# A nanobody on the helices of a carboxymuconolactone decarboxylase-like protein

The surface this nanobody covers is built from helices, with aromatic and aliphatic side chains lying among charged ones. It belongs to a bacterial protein containing a carboxymuconolactone decarboxylase-like domain. All structures and changes in binding described here are computed, and none has been checked by measurement.

Target sequence: MSDITELHQALLARVFDTNATAPLELRRAAFEDTGLDEPISTLIDTVALRSYRVTDEDISATRAAGLSEDQIFEIVVCAAVGQATRQYTSALEALAAAGERGKP

Starting nanobody: EVQLVESGGGVVQPGRSLRLSCAASGFHFELIKMHWVRQAPGKGLEWIGNIIFNIPPQYNPSLKSLVTISRDDSTNTLYLQMNSLRAEDTAIYYCARDDAFGKEIAYWGKGTLVTVSS

This is the structural model for those sequences.
Amino acid sequence: MSDITELHQALLARVFDTNATAPLELRRAAFEDTGLDEPISTLIDTVALRSYRVTDEDISATRAAGLSEDQIFEIVVCAAVGQATRQYTSALEALAAAGERGKP
Amino acid sequence: EVQLVESGGGVVQPGRSLRLSCAASGFHFELIKMHWVRQAPGKGLEWIGNIIFNIPPQYNPSLKSLVTISRDDSTNTLYLQMNSLRAEDTAIYYCARDDAFGKEIAYWGKGTLVTVSS
């Protein structure tokens, strides 16, 4: 198991810790960037795809929808880790496919 | 090529437990979201749950107390543990995987039949 694989598994164990304040299903949805309702979906999409564009209004809307600041932090982290994971796994799949096409 | 081969089905008595296996090959199993889905006679597909990485699996809420999904990346094997089986659990059970981009289920096994009958 590579150092990167071990670190990735440790990171996932941390963000999906049973001691978190946000419900597991919400954290999974944020990680996957799917199955979320407004305004949470807008915040999570922005974090995953355009993190530099997150605004105070995005945070305020999510708080008004009933999430605590701790819960918002948790799902934002899940969203960021989810996007990084998707990019990582896509790169590994592309490398595997390229190696397979290059074999005699 | 991607191959998914389910096994472990058969006839079991109500109240018993059964573990199904899915042998996977032809892809980086450890990187791909895997699913269990079933189809009872005369009914549509019913999603059971999924698993990816070391994240807690997601389950269909109606089945959550009855099933456990696990994976063994060293043997490229996906498992479905079913407990307290009932007649309504009679179905063909399929393992499946997402496409390369993780957007939708793209590959299916042939399925294994589980019959719960006294």

Residues are numbered sequentially along each chain, not by an antibody scheme. Substitutions are always in the binder, and each mutant is built from the running best and compared with it.

## Loop contacts near target F16 and E93

I55→W, in CDR2, is favored by the calculation and becomes the running best. The isoleucine lies against target L12, F16, R28 and F31, and in this model tryptophan keeps all but L12. Elsewhere, binder R97 gains a salt bridge to target E93, CDR1 shifts its contacts, and binder F53 leaves target H8 and T85. The benefit may come from this rearrangement as much as from the ring itself.

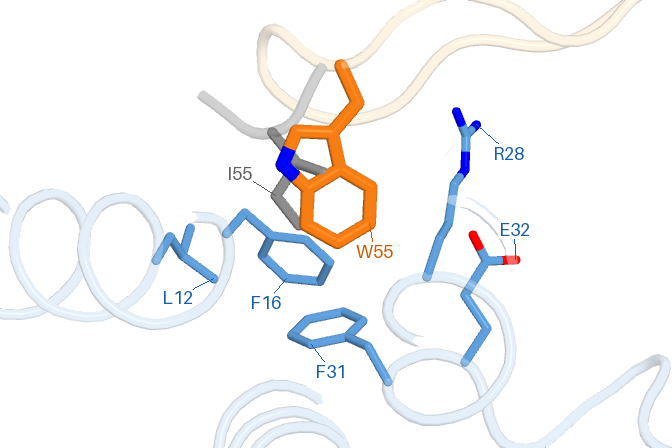
I55→W beside target L12, F16, R28 and F31, with the old side chain gray, the new one orange and target residues blue. These views use one predicted model apiece and draw its polar contacts as dashes; the text counts only contacts that most of the models share.

With P56→E in CDR2, the calculation sees little difference, so proline stays. Both residues hydrogen-bond to target R28 through the backbone, which may explain why such different side chains fare alike.

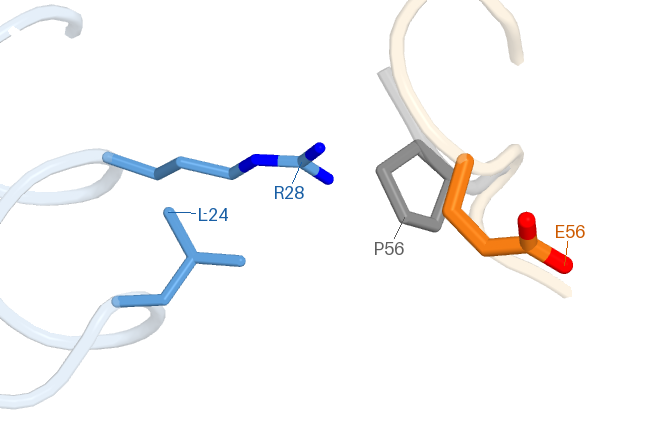
P56→E with target L24 and R28.

The calculation disfavors R97→Y in CDR3. Tyrosine cannot replace the arginine's salt bridge to target E93 and finds no lasting contact of its own. Binder A100 also loses touch with E93, suggesting that the charge pair helps seat the loop.

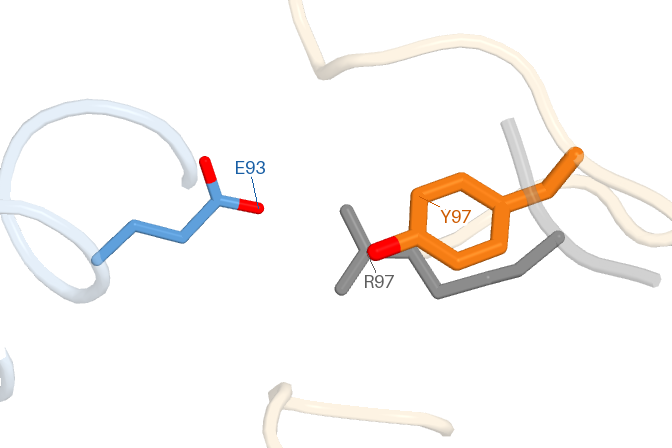
R97→Y with target E93.

## Around target F31 and Y88

I52→L, in CDR2, is favored and carried forward. Isoleucine only grazes target R28 and E32, whereas leucine rests against F31 and E32. The side chains are the same size, so moving the branch farther from the backbone probably improves the fit. The gain comes even though binder K33 now sits near the like charge of target R28.

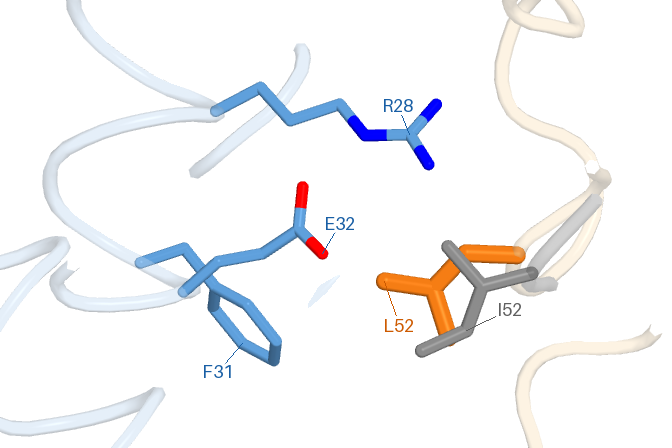
I52→L with target R28, F31 and E32.

Next door, F53→V is disfavored by the calculation. Phenylalanine spans target L12 and F31, while valine reaches only L12. Binder L52 and W55 pick up other contacts, but these apparently do not make up for the missing ring.

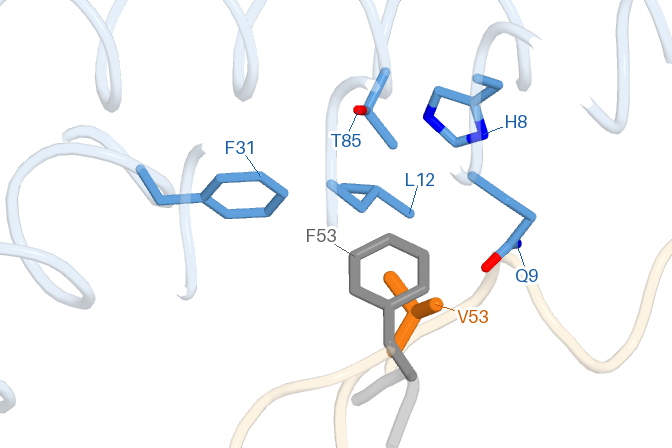
F53→V among target H8, Q9, L12, F31 and T85.

In CDR1, L31→W comes out disfavored. Leucine leans on target Y88, and tryptophan extends to H8, T85 and L92 as well. Binder L52 meanwhile loses target F31, so the added bulk may cost a better fit elsewhere.

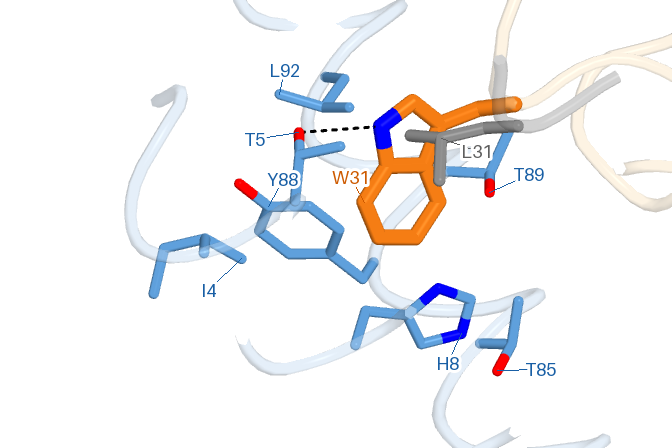
L31→W with target H8, T85, Y88 and L92.

L52→R is strongly disfavored. Leucine's fit against target F31 and E32 gives way to a complex that cannot be modelled reliably, so the new contacts are unknown. A long, positive side chain is plausibly hard to house beside an aromatic ring, with target R28 and binder K33 already close by.

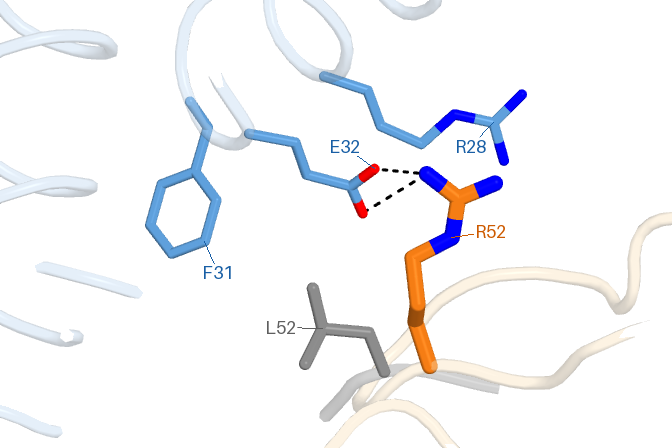
L52→R with target R28, F31 and E32.

## Target R28 and the surface under CDR3

The CDR2 substitution N50→V is disfavored by the calculation. Asparagine hydrogen-bonds to target R28, which valine's hydrocarbon side chain cannot do. Binder L52 also comes away from target F31 and E32, hinting that this polar contact supports the neighboring packing.

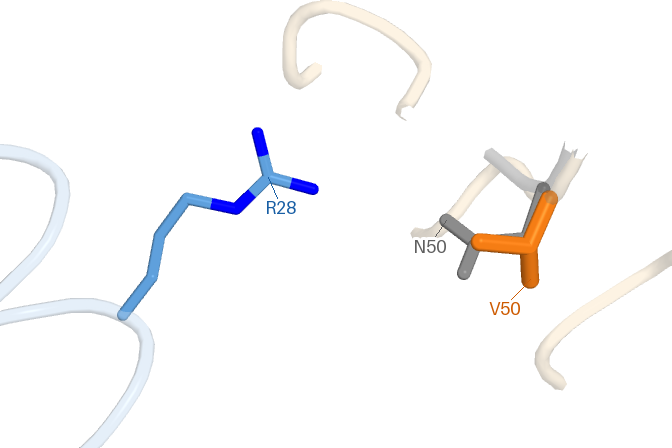
N50→V with target R28.

The calculation strongly disfavors N50→W/Q58→D, both in CDR2. The asparagine's hydrogen bond and the glutamine's packing with target R28 disappear. Tryptophan merely brushes target E32, and aspartate makes no stable contact despite a charge that could complement arginine. Binder L52 and P56 lose some packing too, and the cost cannot be assigned to either substitution alone.

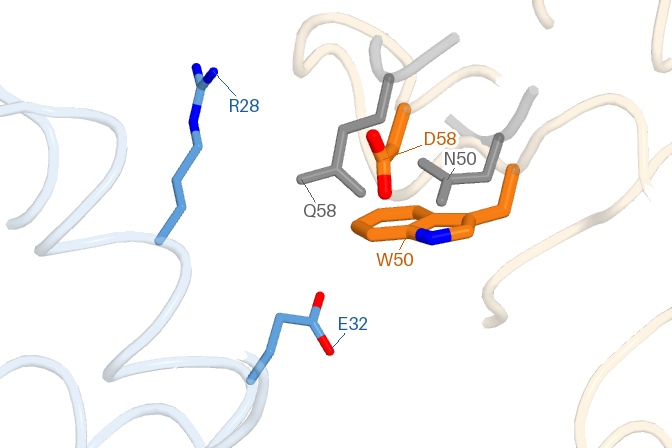
N50→W/Q58→D with target R28 and E32.

A100→G, in CDR3, is disfavored. Alanine nestles against target T89, S90 and E93, while glycine makes no steady contact. A new contact between binder F101 and target R86 does not rescue the mutant. The lost methyl group is a likely cause, perhaps along with a more flexible loop.

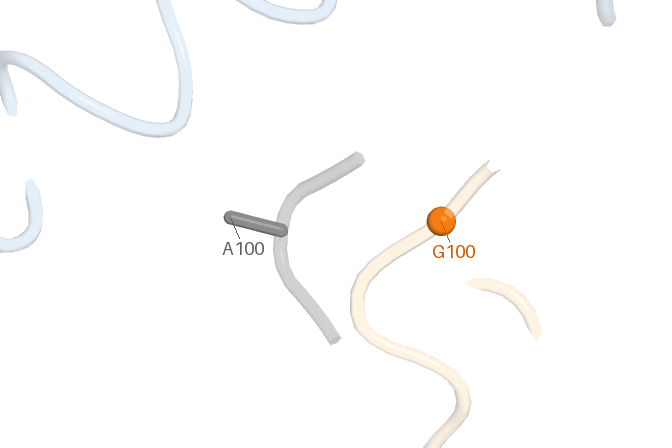
A100→G, with the old binder laid onto the new pose and no target residue near enough to draw.

## The CDR2 patch

F53→Y/W55→L is favored by the calculation, and both substitutions join the running best. Tyrosine keeps the phenylalanine's contacts with target L12 and F31 and adds F16. Leucine covers less than tryptophan but retains target F16 and R28, and binder L52 now reaches R28 too. A smaller residue at 55 may let the neighboring ring settle in, though neither substitution is tested alone.

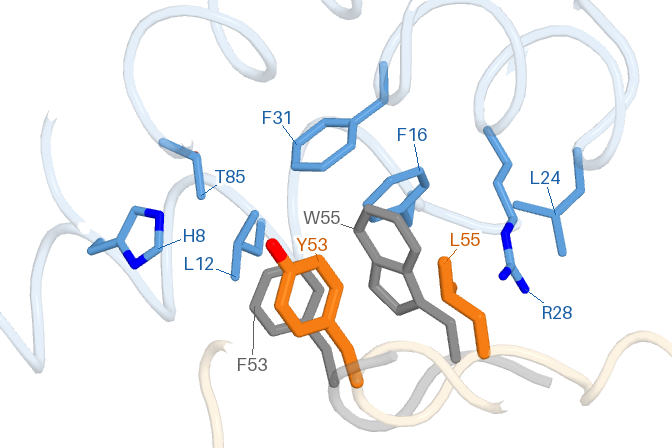
F53→Y/W55→L among target L12, F16, R28 and F31.

For N50→Q/L52→D, the calculation is strongly unfavorable. The running best has a hydrogen bond to target R28 from position 50 and packing against target R28, F31 and E32 from position 52, but the mutant yields no trustworthy pose. A longer amide might miss the bond, and aspartate might be repelled by E32. Either or both could be responsible.

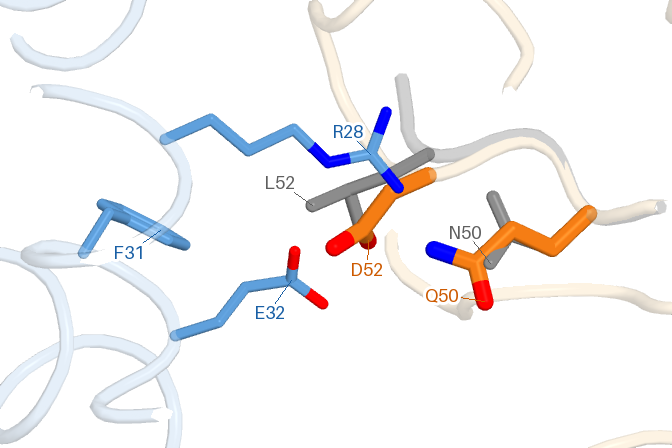
N50→Q/L52→D laid onto the earlier design's pose, with target R28, F31 and E32.

L55→V/P56→E is disfavored by a wide margin. Valine keeps target F16 but trades R28 for L24. Glutamate only skims L24 and R28, losing the proline's packing and its backbone hydrogen bond. Since P56→E is about neutral beside W55, the trouble may lie with valine or with the combination.

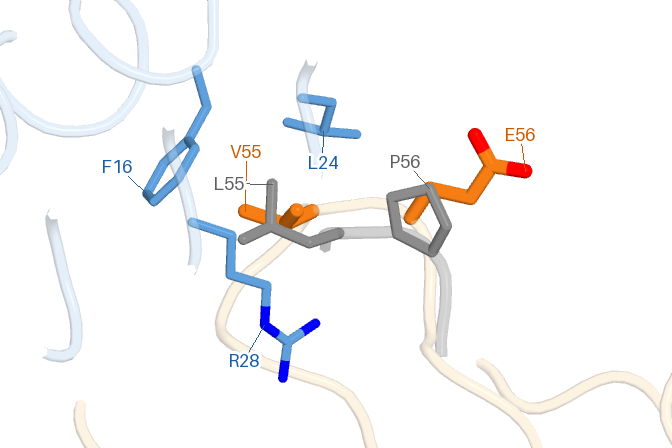
L55→V/P56→E with target F16, L24 and R28.

The calculation heavily disfavors L52→V. Leucine fits against target R28, F31 and E32, whereas valine loses F31 and scarcely reaches the others. Binder Y53 also loses target F16. Valine branches close to the backbone, like the starting isoleucine, which supports the idea that this site needs leucine's shape as well as its hydrophobicity.

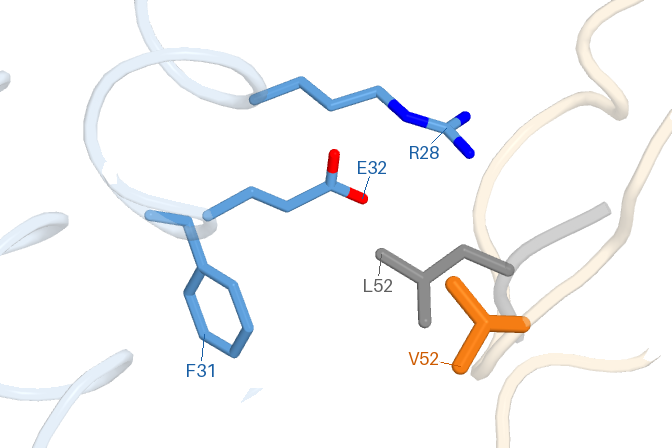
L52→V with target R28, F31 and E32.

## CDR1 and CDR3

K33→Q/F101→P, spanning CDR1 and CDR3, is strongly disfavored. Beforehand, lysine forms a salt bridge with target E32 and phenylalanine rests on target S90. Afterward, the binder cannot be placed with confidence. Glutamine removes the charge and proline restricts the backbone, but their effects cannot be separated.

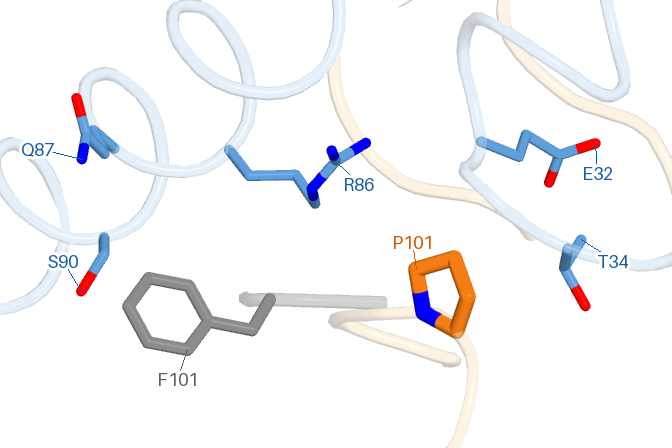
F101→P from the double mutant, laid onto the earlier design's pose, with target E32, R86, Q87 and S90.

R97→Y, made this time in the current running best, is strongly disfavored by the calculation. Again the salt bridge to target E93 goes, tyrosine finds no steady partner, and binder A100 parts from E93. Binder Y53 also loses target F31. The same direction in both backgrounds strengthens the case for a positive charge here.

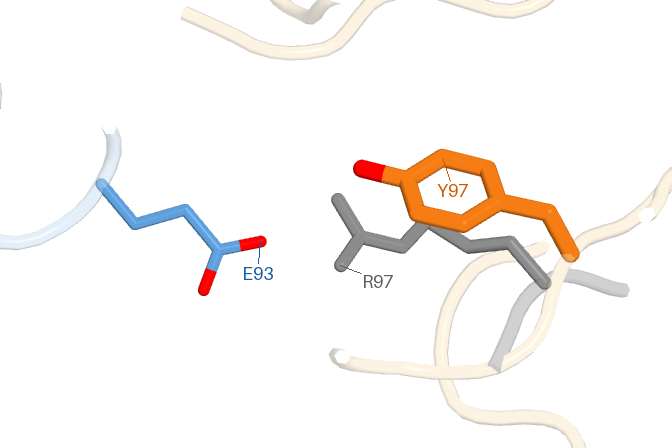
R97→Y alongside target E93.

The calculation comes down heavily against L31→F. Phenylalanine keeps the leucine's contact with target Y88 and adds H8, T89 and L92, so the contacts do not explain the result. Taken with the tryptophan mutant, it suggests that large rings suit this position poorly.

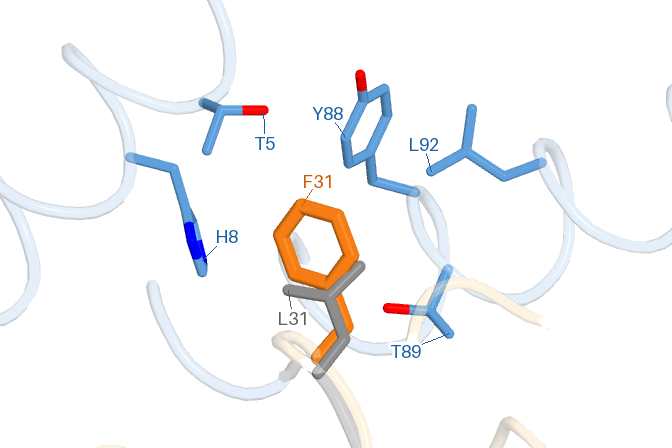
L31→F with target H8, Y88, T89 and L92.

F101→N is neither favored nor disfavored, and phenylalanine is retained. Packing against target S90 becomes a hydrogen bond to the same serine, apparently an even exchange.

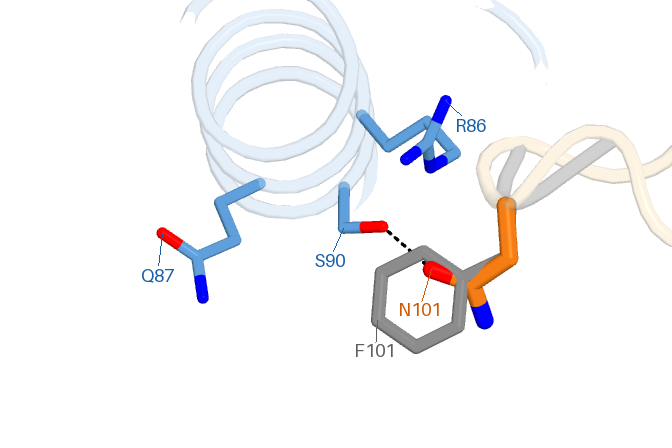
F101→N with target R86, Q87 and S90.

## The whole interface

The best design overall is I52→L/F53→Y/I55→L relative to the start. The calculation strongly favors it over the starting nanobody, and its interface is predicted with moderate confidence.

Final sequence: EVQLVESGGGVVQPGRSLRLSCAASGFHFELIKMHWVRQAPGKGLEWIGNILYNLPPQYNPSLKSLVTISRDDSTNTLYLQMNSLRAEDTAIYYCARDDAFGKEIAYWGKGTLVTVSS

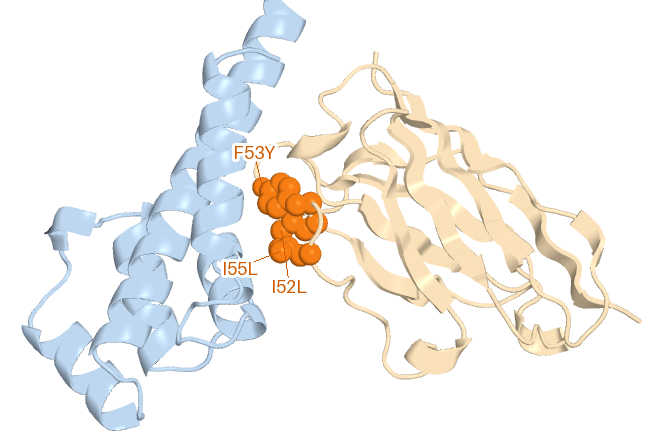
The final complex, with the target pale blue, the binder pale orange and side chains that differ from the start as orange spheres.

The predictions favor a binder whose CDR2 fits closely over target L12, F16, R28 and F31. That means leucine at 52, an aromatic ring at 53 and a hydrophobic partner at 55, with Y53 and L55 the best pairing tried. Around that patch they favor complementary polar contacts: binder N50 and the backbone at 56 with target R28, and binder R97 with target E93. Binder K33, paired with target E32, and binder Q58, against target R28, also look worth keeping, though each is changed only in a double mutant.

Modest nonpolar side chains are preferred at binder positions 31 and 100, leucine and alanine respectively. There is some freedom at 101, which accepts asparagine, and at 56, which accepts glutamate beside W55. The predictions argue against charged or β-branched residues at 52, valine at 50 or 53, large rings at 31, glycine at 100, and giving up the salt bridge at 97.